# A nanobody against a mixed polar and hydrophobic site on Protein lines homolog

This site on Protein lines homolog, from Glomeraceae, posed a problem of mixed chemistry. Two helical stretches and their adjoining loops placed leucines and isoleucines beside serines, acidic side chains and lysines. A binder had to cover the nonpolar surface without stranding the polar groups away from water or a partner.

The target sequence was: MESVSLQMNHILNHFTSHDFFLRFLISTGFNHSILLDFIISNETNFLEFLLKYCKYLEQDISQFFIICKKFDKKNSEMENCAEQVLRVFNCLIQSIQSLMEKKLFPYNATSLIKRLKKVELCLKEVIYNN

The starting binder, a 119-residue nanobody (VHH), was: QVQLVESGGGLVQAGGSLRLSCAASGITDSNYHNGWYRQAPGKERELVAGITGSRHTAYYADSVKGRFTISRDNAKNTVYLQMNSLKPEDTAVYYCAALNILNPDDFYWGQGTQVTVSS

Folding the sequences together gives this model.
């Protein structure tokens, strides 16, 4: 199985692919601490990818949920992929905010937090209104 | 139950080196983000270096880049700060810290270790 670092080789080519993003999250076990590490690291272009993908996700939310349901059908052990994605965003926001509060985050993440919160809201509105 | 104990501080001449250690108890996984901070008298505590738990990604304050190295030894449950080319302005009490990124209320400080750099 390819490592997470190999999956990131051409990450900027994938900012319009919900399938890629979901496969990435699945490979991390929906563990926001791994995403946080990539956000902090200078070496992956992950921050640029994440910001672009979050904007795309907001604009394409209906298709995102369609693809989530396809993943739910393919894996009987996977519970509600969309809810797991929502939890990742929620935990990531909380972790970044806590690190900034403790002055333990390496740069100003205000814009990142604003983008993440917009995605969180979009996900909540679809999940809880359906 | 998490306790952090710093050691390795002391008096050193400018240009010298010290290695600080932060021994942790009660941390058994990669959920903790670690940092070294310092506080000079009358100043706010400031970040010197941080290191992630999952991949050990290190980052530094501009004032110490190239001179200090943070590292983590999970087998010994210890975080280190190697300080080279020390300057008088590095004089401070150095604190290690740990934040559980899965539970942000779970944040711990050590008691601090004094570093004094004489000119």
């Amino acid at each position: 199985m390819e490592s997470v670092s190999l999956q990131m080789n051409h990450i900027l080519n994938h900012f319009t692919s919900h399938d890629f993003f979901l496969r990435f999250l699945i490979s991390t076990g929906f563990n926001h601490s791994i995403l946080l590490d990539f956000i902090i690291s200078n070496e992956t272009n992950f921050l640029e990818f994440l910001l672009k993908y979050c904007k795309y996700l907001e604009q394409d939310i209906s298709q995102f949920f369609i693809i989530c349901k396809k993943f739910d059908k393919k894996n009987s052990e996977m519970e509600n992929c969309a809810e797991q994605v929502l939890r990742v965003f929620n935990c990531l926001i909380q972790s970044i905010q806590s690190l900034m509060e403790k002055k333990l985050f390496p740069y100003n993440a205000t814009s990142l937090i604003k983008r993440l919160k917009k995605v969180e809201l979009c996900l909540k509105e679809v999940i809880y209104n359906n | 139950q998490v306790q952090l104990v710093e050691s390795g501080g002391g008096l050193v001449q400018a240009g010298g080196s010290l290695r600080l250690s932060c021994a942790a108890s009660g941390i058994t996984d990669s959920n903790y983000h670690n940092g070294w901070y310092r506080q000079a008298p009358g100043k706010e505590r400031e970040l010197v270096a941080g290191i992630t738990g999952s991949r050990h990604t290190a980052y530094y304050a501009d004032s110490v880049k190239g001179r200090f190295t943070i590292s983590r030894d999970n087998a010994k449950n210890t975080v280190y700060l190697q300080m080279n080319s020390l300057k008088p302005e590095d004089t401070a009490v150095y604190y290690c810290a740990a934040l559980n990124i899965l539970n942000p209320d779970d944040f711990y400080w050590g008691q601090g270790t004094q570093v004094t750099v004489s000119s």

All structures and binding outcomes here were computed from models, and none was measured. Residues are numbered sequentially along each chain, not by an antibody scheme. Each trial was built on the best design so far, called the reference, and compared with it.

In the starting model, the binder's CDR2 residues T52, S54, R55 and T57 gathered around target D37. Binder H33, Y37, L47 and Y59 surrounded target L104, while CDR3 reached across both helical stretches.

## CDR3 and the surroundings of target L104

Trial 1 made the substitution L99M in CDR3. Versus the reference, the variant was predicted to be the stronger binder. The leucine had rested against target S98 and L99, and methionine kept both contacts while also reaching target K102. Its longer, unbranched side chain may have fitted this surface more easily. L99M was carried forward.

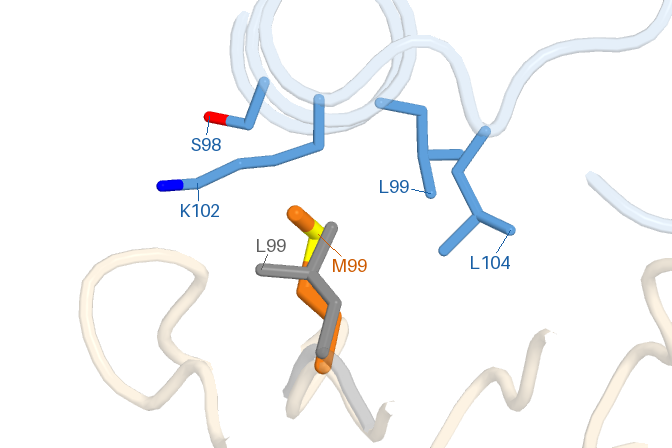
Binder L99M is shown with the old side chain in gray, the new one in orange, and target S98, L99, K102 and L104 in blue. These views use one predicted model apiece and draw its polar contacts as dashes; the text counts only contacts that most of the models share.

Trial 2 combined Y59V in CDR2 with I101F in CDR3, and led to a large predicted loss of affinity. Binder Y59 had lain against target I40, L104 and P106 and hydrogen-bonded to the L104 backbone. Binder I101 had contacted target H32, S33, L36 and L99. The variant could not be placed reliably, so its contacts were unknown. Valine lacks the reach and hydroxyl of tyrosine, and phenylalanine may have been too bulky, but neither effect was isolated. The reference stood.

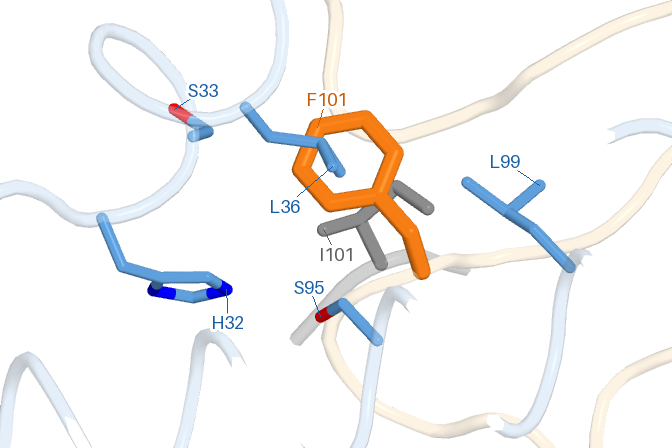
Binder I101F is shown with target H32, S33, L36, S95 and L99.

Trial 3 paired N34G in CDR1 with L102F in CDR3. In terms of predicted binding, the pair made the nanobody superior to the reference. Binder position 34 only grazed target L104, before and after. Binder L102 had just brushed target N31 and H32, whereas phenylalanine settled against both and against target S33. Binder M99 lost its contact with target K102. The broad aromatic ring was a plausible source of the gain, although the glycine could have contributed. Both substitutions joined L99M in the reference.

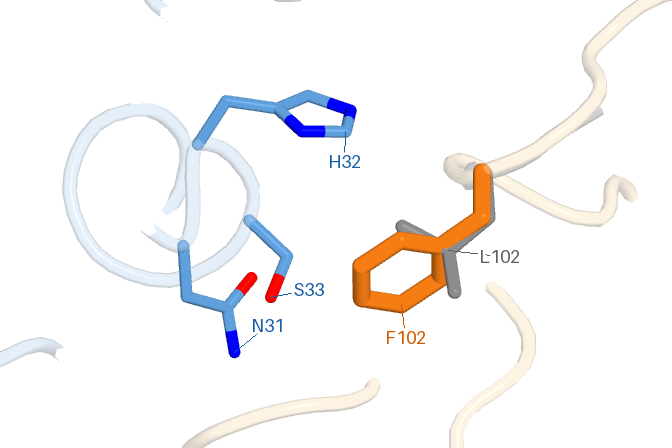
Binder L102F is shown beside target N31, H32 and S33.

Trial 4 introduced G50A in CDR2 and P104D in CDR3. The bottom line was much poorer predicted binding. Binder G50 had made only glancing contact with target L104, and binder P104 had leaned on target S98. No dependable model of the variant complex emerged. An added methyl might have crowded the interface, or exchanging proline for a charged residue might have unsettled CDR3. The trial could not separate these possibilities, and both substitutions were dropped.

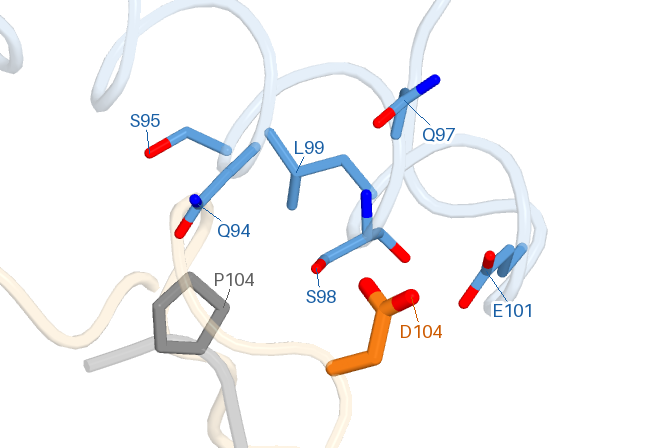
Binder P104D, laid onto the earlier design's pose, is shown with target Q94, S95, Q97, S98, L99 and E101.

## CDR2 at target D37, and neighbouring contacts

Trial 5 made S54A and I101V, and predicted affinity was retained at about the reference level. Binder S54 had hydrogen-bonded to target D37 and the backbone of target S33. Alanine lost those bonds but stayed against target I34. At binder position 101, valine kept the backbone hydrogen bonds to target H32 and S95, while its packing narrowed to target L36. The lost contacts apparently mattered little overall. Neither substitution was adopted.

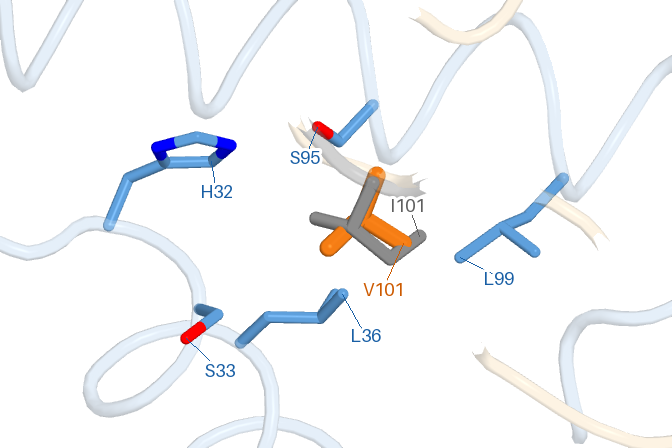
Binder I101V is shown among target H32, S33, L36, S95 and L99.

Trial 6 combined G53P with S54A. Versus the reference, this variant was predicted to be about as good a binder. Binder G53 had no consistent target contact, and proline only skimmed target S33, while binder A54 lay against target S33 and I34. Elsewhere, binder M99 regained target K102, and binder I101 lost its packing with target H32 and L99. CDR2 seemed to tolerate a stiffer backbone without profiting from it, and the reference was unchanged.

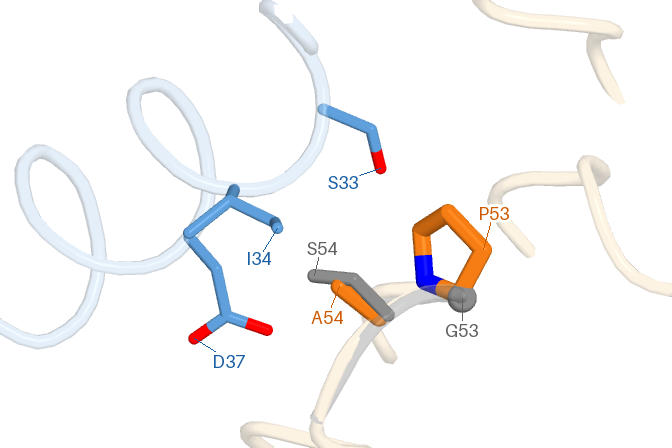
Binder G53P and S54A are shown with target S33, I34 and D37.

Trial 7 paired R55L with I101V and gave approximate parity in predicted affinity. Binder R55 had formed salt bridges with target D37 and E43 and a hydrogen bond with target S41. Leucine gave these up, keeping the backbone hydrogen bond to target D37 and the packing against target D37 and F38. Binder S54 lost its bond to target D37, while binder T57 gained one through its backbone. Binder V101 touched target S33, L36 and S95, with its backbone bonded only to target H32. The pair was not kept.

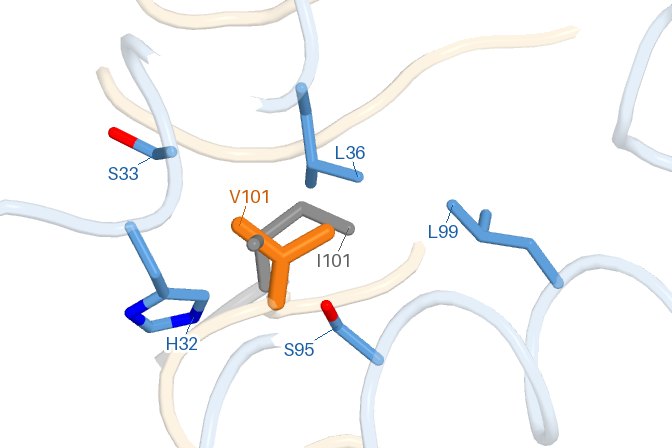
Binder I101V is shown against target H32, S33, L36, S95 and L99.

Trial 8 made H33V in CDR1 together with R55L. For binding the target, the pair was predicted to be roughly on par with the reference. Valine contacted target L99 and L104 just as histidine had, suggesting that a compact nonpolar group could do the same job. Binder L55 again lay against target D37 and F38 without the salt bridges. Neither substitution was carried forward.

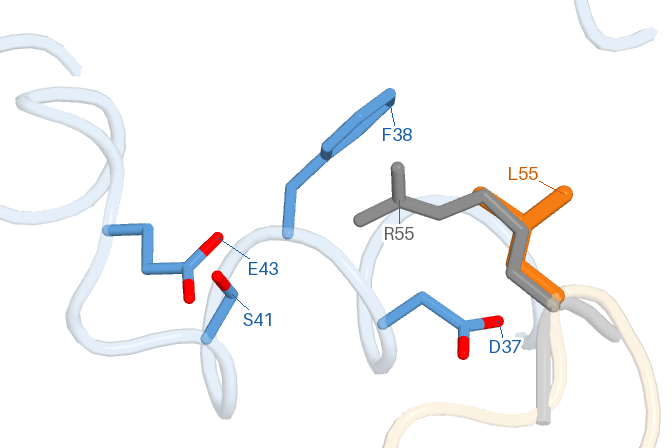
Binder R55L is shown with target D37, F38, S41 and E43.

Trial 9 tested R55L alone, and the upshot was essentially unaffected binding in the prediction. Leucine kept the backbone hydrogen bond and packing at target D37 but lost the arginine's contacts with target F38, S41 and E43. Exposed salt bridges often barely repay the cost of removing water from their charges, which could explain why all the R55L variants held level. The reference kept its arginine.

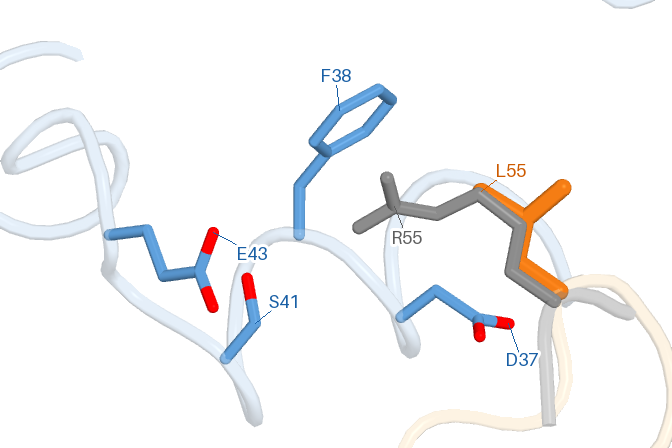
Binder R55L is shown near target D37, F38, S41 and E43.

Trial 10 tested S54A alone, and computed affinity stayed about where it had been. Alanine touched target I34 but lacked the serine's hydrogen bonds to target S33 and D37. The salt bridge between binder E44 and target K103 also disappeared. The hydroxyl appeared dispensable, perhaps because target D37 had other CDR2 partners. The substitution was not adopted.

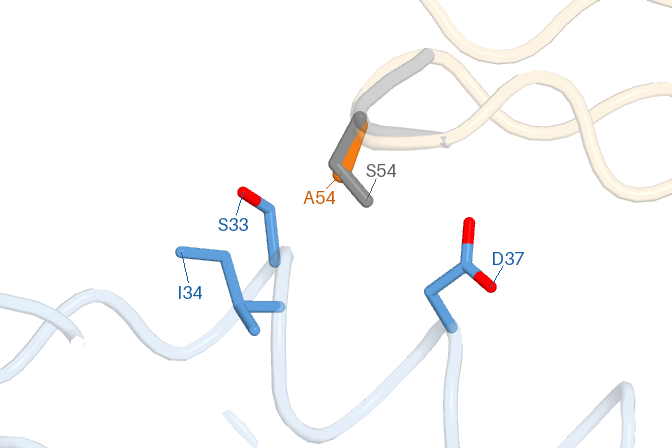
Binder S54A is shown beside target S33, I34 and D37.

## The surface around target L36, I40 and L99

Trial 11 made I101Q. Versus the reference, the variant was predicted to be the weaker binder. Isoleucine had fitted against target H32, S33, L36 and L99. Glutamine kept only the contact with target S33 and the backbone hydrogen bond to target H32. Other CDR3 contacts shifted, with binder P104 reaching target Q94 and binder F102 leaving target S33. A polar amide was probably a poor partner for the target's leucines, and isoleucine stayed.

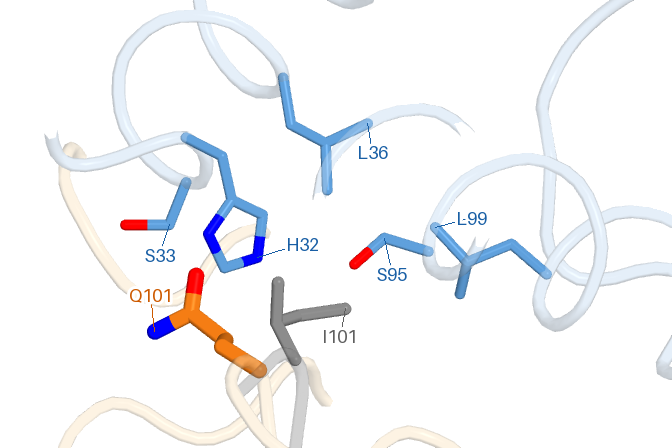
Binder I101Q is shown with target H32, S33, L36, S95 and L99.

Trial 12 combined Y59R with F102I and produced a large predicted affinity loss. In the reference, binder Y59 covered target I40, L104 and P106, and binder F102 covered target N31, H32 and S33. The variant's placement was too uncertain to yield new contacts. Putting a charge against a nonpolar patch may have been costly, but so may removing the CDR3 ring. Both substitutions were discarded.

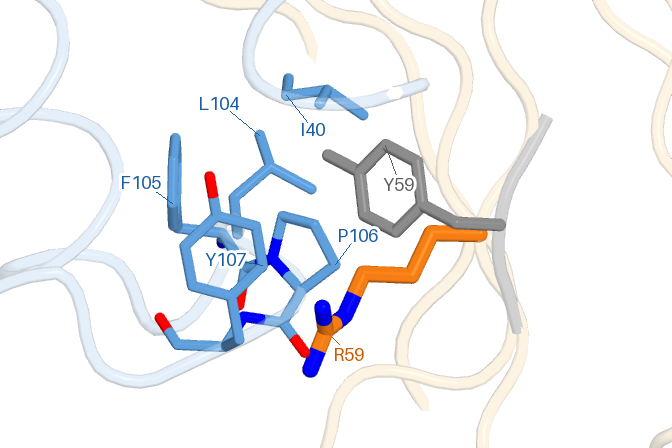
Binder Y59R, laid onto the earlier design's pose, is shown with target I40, L104, F105, P106 and Y107.

Trial 13 introduced H33Y, which in terms of modelled binding made the nanobody inferior to the reference. Histidine had contacted target L99 and L104. Tyrosine kept the former, left the latter and reached target L36 and I40. Binder R55 also lost its salt bridge to target D37, though R55L had suggested that this alone cost little. Since valine had been tolerated at binder position 33, the likelier explanation was that tyrosine was too large for the space. Histidine was retained.

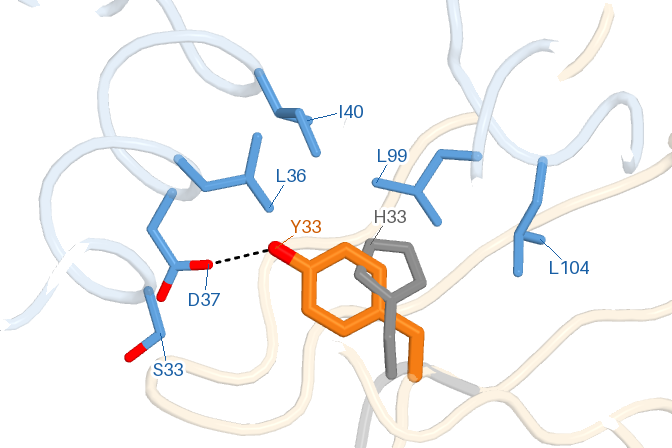
Binder H33Y is shown among target S33, L36, D37, I40, L99 and L104.

Trial 14 made I101L, and the net result was little change in predicted binding. Leucine preserved the backbone hydrogen bonds to target H32 and S95 and the contacts with target S33, L36 and L99, giving up only the packing against target H32. Aliphatic character seemed to matter more than the position of the branch. The reference was left as it was.

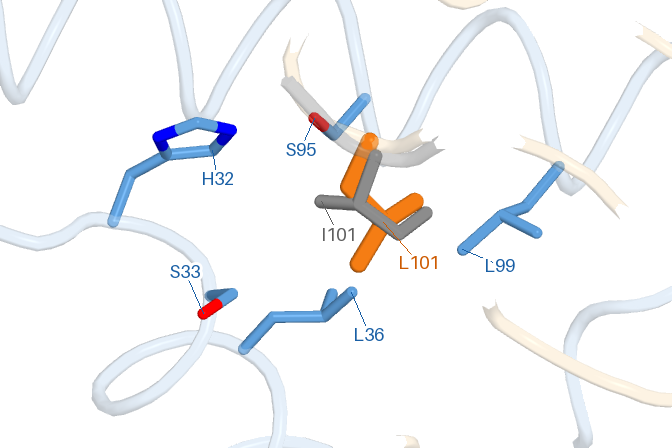
Binder I101L is shown against target H32, S33, L36, S95 and L99.

Trial 15 made I101T, and predicted affinity was diminished versus the reference. Like glutamine, threonine kept only the contact with target S33 and the backbone hydrogen bond to target H32. Binder F102 also lost target N31 and S33. Threonine is close in shape to valine, which had held on to target L36 in both of its variants, so polarity was a more plausible cause than size. The substitution was dropped.

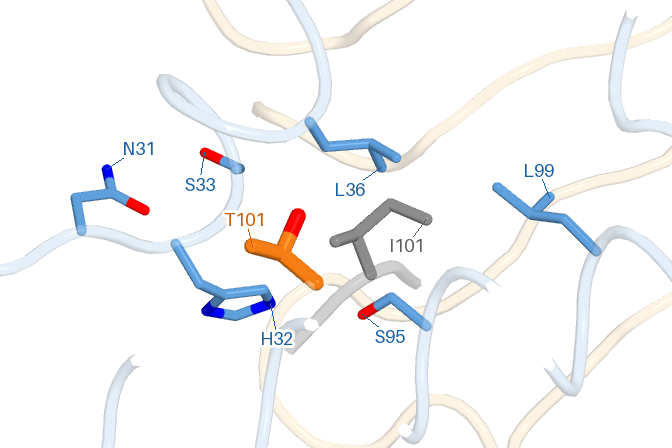
Binder I101T is shown with target N31, H32, S33, L36, S95 and L99.

## The whole interface

The best design overall came from trial 3 and carried N34G, L99M and L102F. It was predicted to bind far better than the starting nanobody, and its interface was modelled with confidence.

Its sequence was: QVQLVESGGGLVQAGGSLRLSCAASGITDSNYHGGWYRQAPGKERELVAGITGSRHTAYYADSVKGRFTISRDNAKNTVYLQMNSLKPEDTAVYYCAAMNIFNPDDFYWGQGTQVTVSS

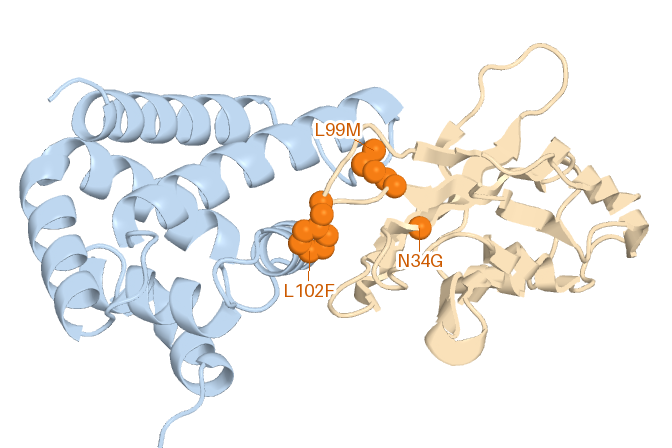
The final complex is shown with the target in pale blue, the binder in pale orange, and the side chains that differ from the start as orange spheres.

## What this surface wants from a binder

In CDR3, the predictions favored methionine over leucine at binder position 99, against target S98 and L99. At binder position 101 they favored an aliphatic side chain that reached target L36. Isoleucine and leucine served about equally, as did valine in paired substitutions. Phenylalanine at binder position 102, over target N31 to S33, was favored together with N34G.

Around target L104, the models favored a modest side chain at binder position 33, either histidine or probably valine. They also supported keeping binder Y59, although its replacements were only tested alongside other changes. Binder Y37 and L47 contacted the same leucine, and binder T52 and T57 hydrogen-bonded to target D37, but none of these was varied. The polar side chains of binder S54 and R55 could each be replaced with little predicted effect.

The predictions argued against glutamine or threonine at binder position 101 and tyrosine at binder position 33. They argued most strongly against three pairs: Y59V with I101F, G50A with P104D, and Y59R with F102I.